Biochemist: The target is an ABM domain-containing protein from Clostridiaceae. Where does our 89-residue minibinder sit on it?

Target sequence: MYTRILRYSVIPEKKEEFLDIQQEIADTYLNSMGGRMQFIRNNNNEQEWIAIQQFESKELYERRIEEVFENIKGAGIPEQLEKILLTPAEETEMDDYYMFMEVIAEETL

Starting binder sequence: MSERERLERRLEELREELEELARKYNARFRVFLGDGSRRILLVVESGDESTFVMFVADRIEIEEEEDALVFKAFDGDREEEQTVPVRRR

Here is the predicted structure of the unmutated complex.
Amino acid sequence: MYTRILRYSVIPEKKEEFLDIQQEIADTYLNSMGGRMQFIRNNNNEQEWIAIQQFESKELYERRIEEVFENIKGAGIPEQLEKILLTPAEETEMDDYYMFMEVIAEETL
Amino acid sequence: MSERERLERRLEELREELEELARKYNARFRVFLGDGSRRILLVVESGDESTFVMFVADRIEIEEEEDALVFKAFDGDREEEQTVPVRRR
């Protein structure tokens, strides 16, 4: 499982537009390489969002990512994001992560 | 023992406490660690709410307040805290 974390600074009044754009981005990733996307706002800072992207492997991501970027660019998504972000998307911190621990209320061993 | 392994051990020591908190607040905790860094992302889901806290730290402690969890992060002599709302089951 390969995890990427993207951090965005979003104009607070554009929350719904941000989520609509992120859903279109997520569909593009899922159609090309599968995986799972989750979008979470920082409770302590309404401008701050993260996207958690999880893919089967880093190799799959690296093989397909250029196609995904071309489709996103062709759909005009970077121009849409520019209108609703407080900082350029390319300034997003992106690090490779791994899930170290998951704890849920009703898991039985 | 590497710095990564020490951090992982300290986080593993929190597992039992997190399990108790998960049951109490009907919550889900996910801990992500940055590759090649001491960056910690904690994602908390409780009820219909989700949020995250992110730290650069060597160690984390958790305190309960009335309707919140306080995550304290220690990075050498530096201390910071972030609060996550929770709702009892």

Structural biologist: Along the target's C-terminal strand and the neighboring sheet. The binder's first strand and flanking loops pair with the target backbone from Asp96 to Ala105. Its helix covers target Tyr98, Phe100, Met101 and Val103, while its other strands reach target Ile5, Ile40 and Ile50. All these structures are computed models, and every binding outcome is a prediction drawn from them, not a measurement.

Biochemist: The first round changes Arg4 to Ile, Glu12 to Asp and Leu18 to Met in the binder's helix. What happens?

Structural biologist: The edits are predicted to be harmless, but bring no gain, so the start remains the working design. Ile4 loses arginine's hydrogen bond to target Tyr98, Asp12 rests more closely against target Phe100, and Met18 covers target Val103 as leucine did.

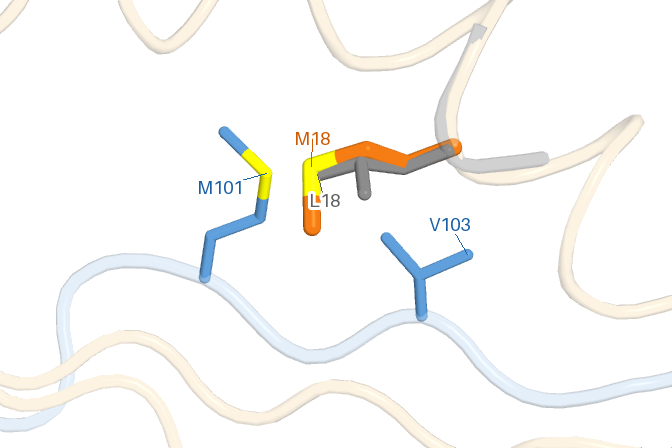
Leu18 to Met near target Met101 and Val103, with the old side chain gray, the new one orange and target residues blue. Each close-up shows one of several predicted models, with close polar atoms joined by dashes; the discussion ignores those that don't recur across predictions.

Biochemist: What about Phe29 to Leu and Val31 to His in the first strand, with Glu45 to Lys in the second?

Structural biologist: They are predicted to diminish binding sharply. Backbone pairing survives, but Leu29 loses the ring's contact with target Val103, and His31 puts a polar group against the greasy target Met101. Poorer hydrophobic packing is a plausible cause, since Glu45 only grazed target Gln38.

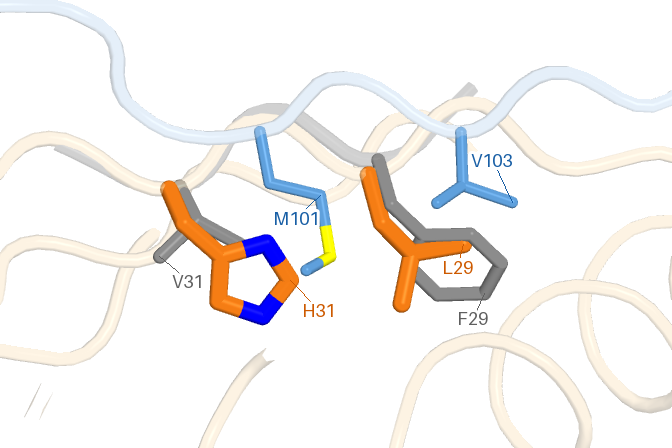
Val31 to His and Phe29 to Leu beside target Met101 and Val103.

Biochemist: And Arg28 to Ile, Leu33 to Ile and Glu45 to Thr, in those same strands?

Structural biologist: Predicted binding is about unchanged, and the working design stays. Ile28 gives up a salt bridge to target Glu102 but still touches target Ile104. Ile33 preserves leucine's contacts with target Tyr98 and Phe100, and Thr45 has no lasting partner on the target.

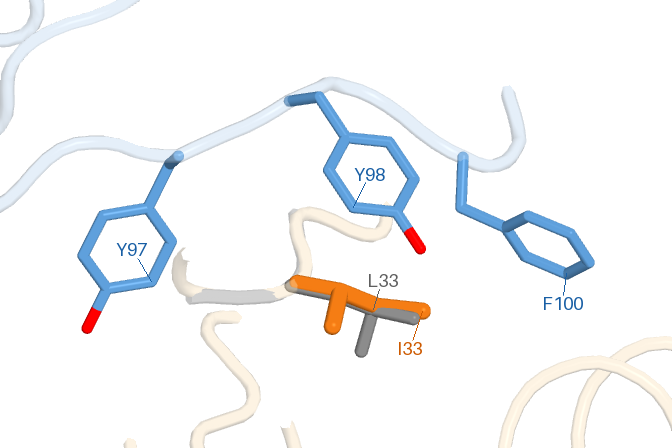
Leu33 to Ile with target Tyr97, Tyr98 and Phe100.

Biochemist: Suppose Leu33 to Ile comes with Gly36 to Ser and Ile60 to Val.

Structural biologist: That set is predicted to boost binding and enters the working design. Ile33 keeps the same partners, while neither Ser36 in a loop nor Val60 in the third strand steadily touches the target. Elsewhere, binder Asp35 now meets target Tyr97, and binder Glu45 hydrogen-bonds to target Gln38. The benefit may be indirect, and no single edit can take the credit.

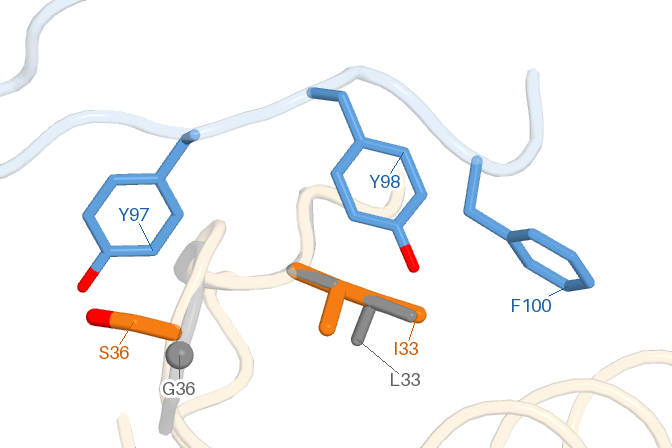
Leu33 to Ile and Gly36 to Ser, shown with target Tyr97, Tyr98 and Phe100.

Biochemist: How do Glu8 to Phe and Arg15 to Lys in the helix fare, alongside Arg28 to Lys?

Structural biologist: They are predicted to be harmful. Both lysines broadly preserve the arginines' contacts, though Lys28 sits near the positive target Arg36. Phe8 lies against target Tyr98 and Phe100 but cannot make glutamate's hydrogen bond to that tyrosine, and binder Arg4 loses hold of it too. The added ring may not repay those losses.

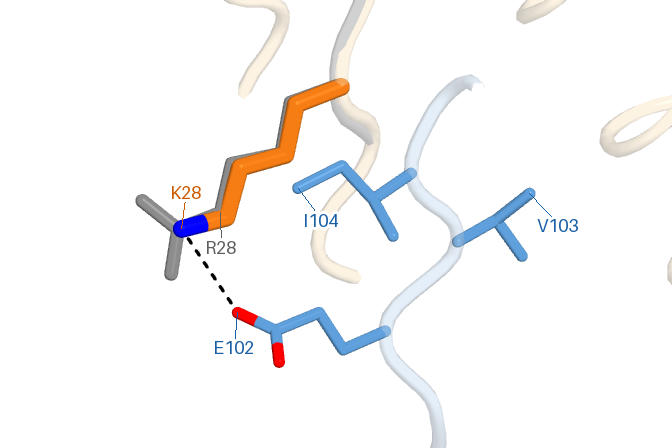
Arg28 to Lys beside target Glu102, Val103 and Ile104.

Biochemist: Next are Arg30 to Lys, Val31 to Gly and Phe32 to Leu, in the middle of the pairing strand.

Structural biologist: Together they are predicted to diminish binding greatly. Lys30 loses the hydrogen bond to target Gln38, Gly31 has no side chain to cover target Met101, and Leu32 falls short of target Thr3 and Ile52. The backbone still pairs, which suggests that pairing needs side-chain support.

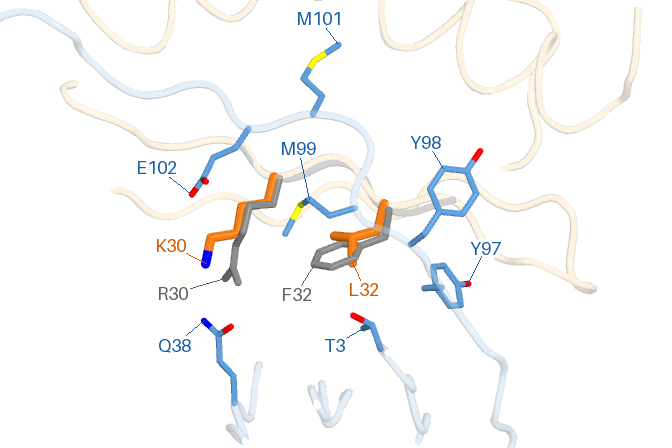
Phe32 to Leu and Arg30 to Lys among target Thr3, Gln38, Tyr97, Met99 and Glu102.

Biochemist: What of Phe32 to Tyr, Glu65 to Gly and Glu66 to Pro?

Structural biologist: This round is predicted to be neutral and is not carried forward. Tyr32 retains phenylalanine's contacts and adds target Ile5, so there seems to be room for a hydroxyl. Binder positions 65 and 66 make no stable target contact before or after.

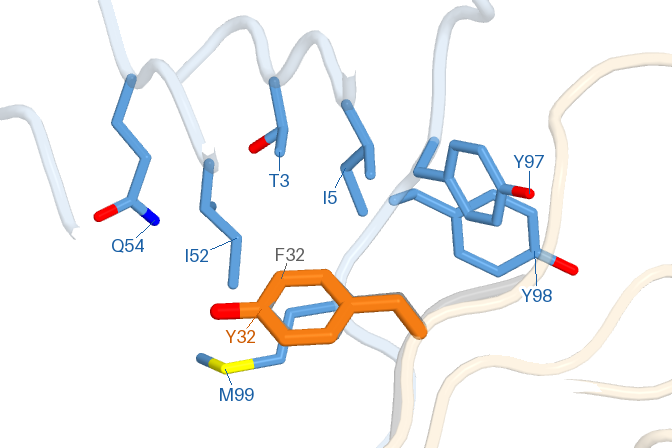
Phe32 to Tyr among target Thr3, Ile5, Ile52, Tyr97 and Met99.

Biochemist: And Glu19 to Asp, Ile33 to Met and Glu45 to Ala?

Structural biologist: Those are predicted to diminish binding. The shorter Asp19 in the helix now only brushes target Val103, and Ala45 cannot hydrogen-bond to target Gln38. Met33 keeps isoleucine's partners, so the shortened side chains are likelier causes. Binder Met54 also loses contact with target Arg7.

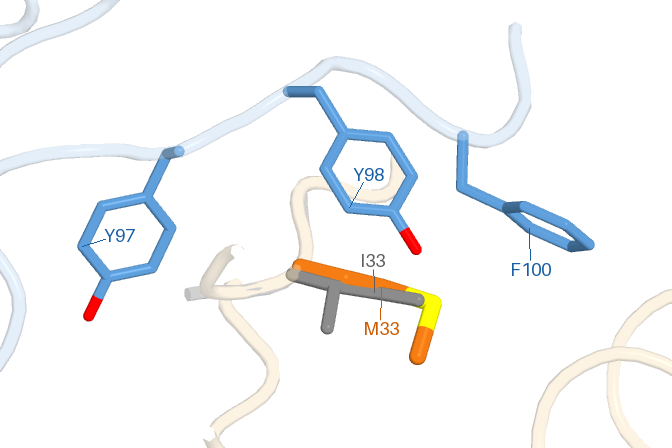
Ile33 to Met beside target Tyr97, Tyr98 and Phe100.

Biochemist: What if Phe32 to Tyr is combined with Ala27 to Leu and Thr51 to Asp?

Structural biologist: The combination is predicted to be harmful, though the contacts don't clearly say why. Tyr32 behaves as before, Leu27 in the loop keeps its backbone bond to target Ala105, and Asp51 in the third strand still bonds to target Asn43. Binder Phe52 does slip away from target Trp49.

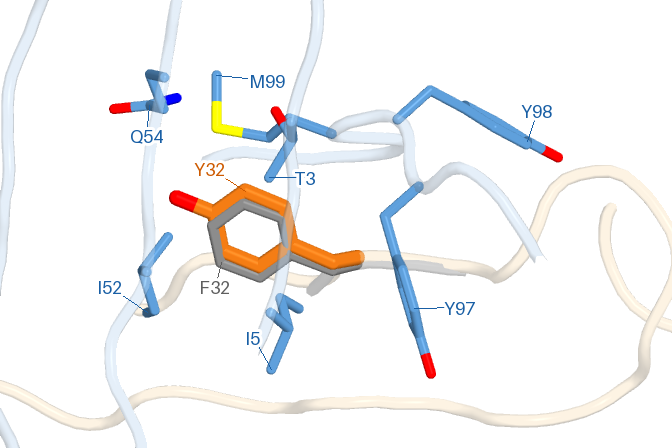
Phe32 to Tyr with target Thr3, Ile5, Ile52, Tyr98 and Met99.

Biochemist: Now Arg28 to Ile, with Phe52 to Tyr and Met54 to Ser in the third strand?

Structural biologist: These edits are predicted to diminish binding. Ile28 loses the salt bridge to target Glu102, a loss tolerated earlier. Tyr52 keeps most of phenylalanine's contacts, apart from target Glu48. Ser54 scarcely reaches target Arg7, where methionine's long side chain rested, and that may be the cost.

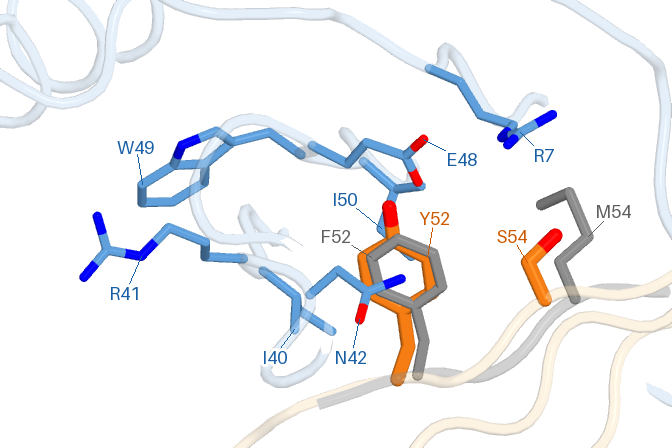
Phe52 to Tyr and Met54 to Ser near target Arg7, Ile40, Trp49 and Ile50.

Biochemist: And Phe52 to Tyr with Gly34 to Ser and Leu41 to Ile?

Structural biologist: They are predicted to be helpful, and all join the working design. Where glycine only skimmed the target, Ser34 in the first strand hydrogen-bonds to target Asp95 and leans on target Tyr97. Ile41 in the second strand keeps target Ile5 and trades target Ile50 for that same Tyr97. Tyr52 sits as in the previous round, now with Met54 retained. A better anchored strand end could explain the gain, but no edit is isolated.

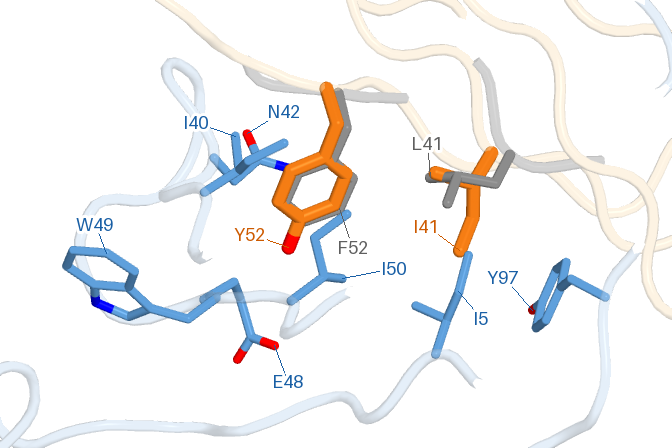
Phe52 to Tyr and Leu41 to Ile with target Ile5, Ile40, Trp49, Ile50 and Tyr97.

Biochemist: Back in the helix, what do Arg4 to Trp, Ala22 to Leu and Arg23 to Asn do?

Structural biologist: They are predicted to be very harmful. Trp4 loses target Tyr98, and Asn23 loses arginine's faint contacts. Leu22 spreads beyond target Ile104 to its neighbors, yet the backbone bond from binder Ala27 to target Ala105 disappears. The extra bulk may pry that end of the pairing apart.

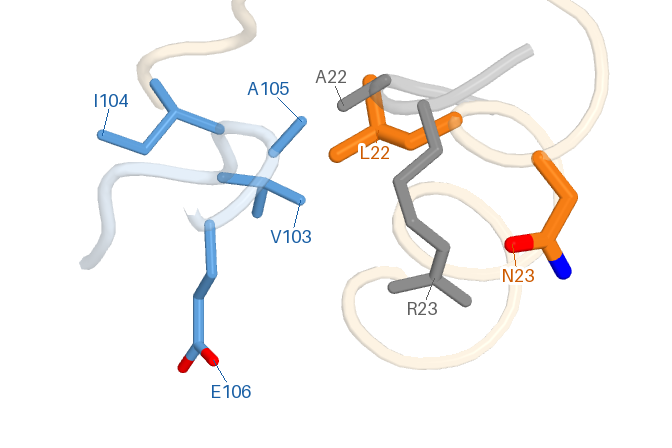
Ala22 to Leu and Arg23 to Asn near target Val103, Ile104, Ala105 and Glu106.

Biochemist: How about Glu8 to Met, Arg30 to Trp and Ser36 to Tyr?

Structural biologist: This set is predicted to diminish binding steeply. Met8 cannot hydrogen-bond to target Tyr98 as glutamate did. Trp30 bonds to target Glu102 but abandons target Gln38 and Met99, while Tyr36 swaps serine's bond with target Asp95 for one with Asp96. Binder Arg4 and Ala27 also lose their hydrogen bonds, suggesting a widespread disturbance.

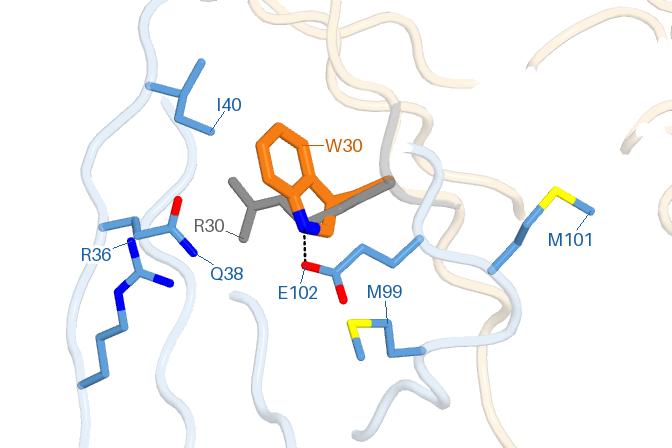
Arg30 to Trp among target Arg36, Gln38, Met99 and Glu102.

Biochemist: What follows from Val31 to Ile, Ile33 to Ser and Thr83 to Ala?

Structural biologist: The round is predicted to be harmful. Ile31 keeps valine's contacts, and Ala83 in the fifth strand keeps its backbone bond to target Asn44. Ser33 still pairs but no longer nestles against target Tyr98 and Phe100, so those rings probably need a hydrophobic partner.

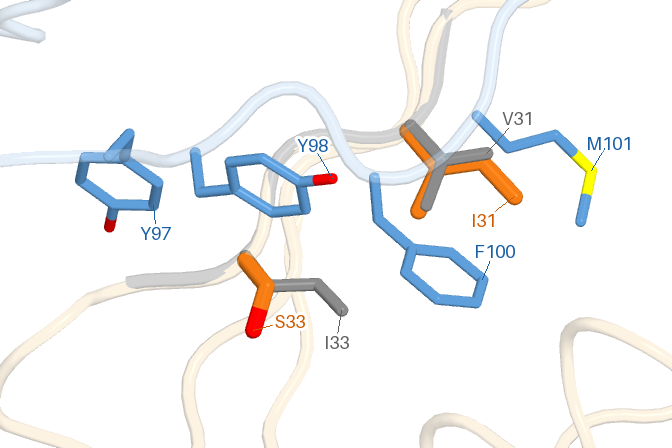
Val31 to Ile and Ile33 to Ser beside target Tyr97, Tyr98, Phe100 and Met101.

Biochemist: And Glu19 to Met, Thr51 to Gln and Tyr52 to Val?

Structural biologist: They are predicted to diminish binding severely. Met19 still covers target Val103, but Gln51, though it bonds to target Asn43, loses threonine's bonds to the target backbone. Val52 touches target Ile40 and Ile50 without reaching target Arg41, Asn42 or Trp49. An aromatic ring seems better sized for that broad patch.

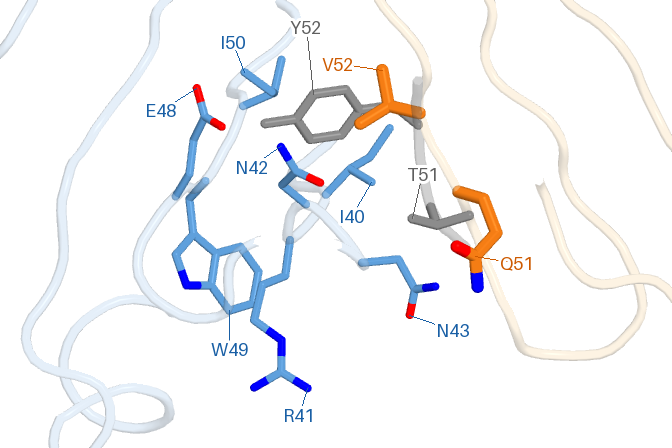
Tyr52 to Val and Thr51 to Gln near target Ile40, Arg41, Asn43, Trp49 and Ile50.

Biochemist: What about the loop edits Asn26 to Gly and Asp35 to Glu, plus Thr51 to Asp?

Structural biologist: These are predicted to be harmless, without displacing the working design. Position 26 remains marginal. Glu35 keeps the backbone bond to target Asp96, eases the close approach of their negative charges and reaches target Tyr98. Asp51 holds target Asn43 but loses target Arg41, so gains and losses may cancel.

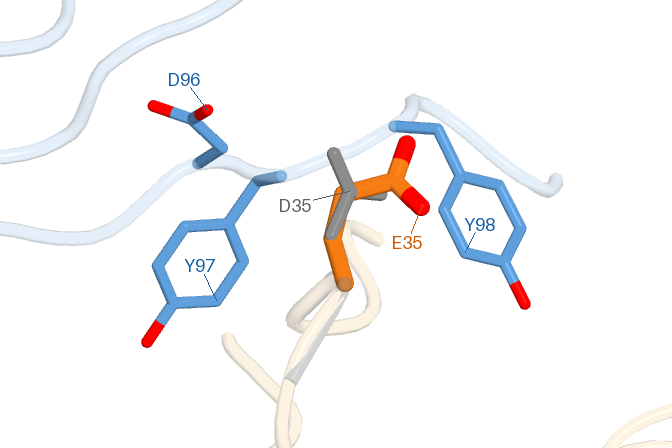
Asp35 to Glu beside target Asp96, Tyr97 and Tyr98.

Biochemist: And Arg4 to Gln, Arg30 to Tyr and Pro85 to Arg?

Structural biologist: That set is predicted to diminish binding. Gln4 keeps the hydrogen bond to target Tyr98 but not the packing. Tyr30 loses target Gln38 and Met99, as tryptophan did, and Arg85 in the fifth strand loses proline's contact with target Asn43. Any of these could contribute.

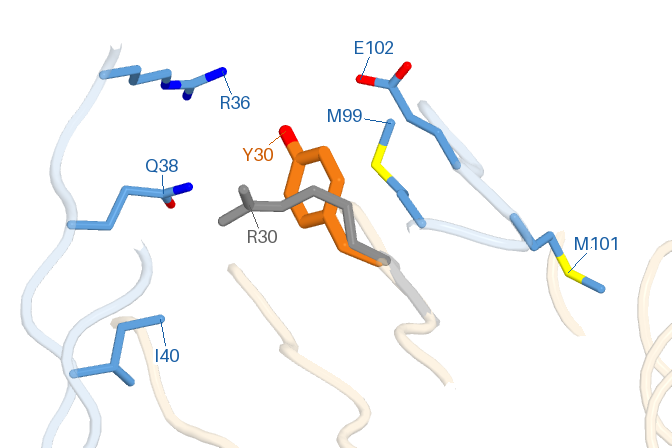
Arg30 to Tyr among target Arg36, Gln38, Met99 and Glu102.

Biochemist: Which design comes out best overall?

Structural biologist: The one carrying Leu33 to Ile, Gly34 to Ser, Gly36 to Ser, Leu41 to Ile, Phe52 to Tyr and Ile60 to Val. It is predicted to bind far better than the start, with a confidently modeled interface.

Final binder sequence: MSERERLERRLEELREELEELARKYNARFRVFISDSSRRIILVVESGDESTYVMFVADRVEIEEEEDALVFKAFDGDREEEQTVPVRRR

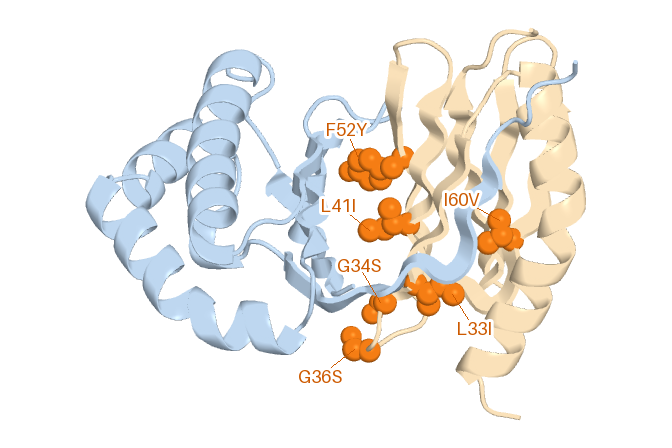
The whole final complex, with the target pale blue, the binder pale orange and side chains that differ from the start as orange spheres.

Biochemist: So what does this target want from a binder?

Structural biologist: The predictions favor a strand paired along the target's C-terminal edge and backed by hydrophobic side chains, although grouped edits make each position's role an inference. On the binder, that means Phe29, Val31, an aromatic ring at 32, and isoleucine or leucine at 33. Another ring at 52 spans the patch around target Ile40 and Ile50, with binder Ile41 and Met54 covering nearby sheet.

They also favor well-placed polar groups: binder Glu8 for target Tyr98, the long binder Arg30 for target Gln38, binder Ser34 and Ser36 for target Asp95, and binder Thr51 for the backbone around target Asn43. They argue against bulk at binder positions 22 and 27, replacing Arg30, small or polar residues at 31 and 33, and shrinking the rings at 29, 32 or 52.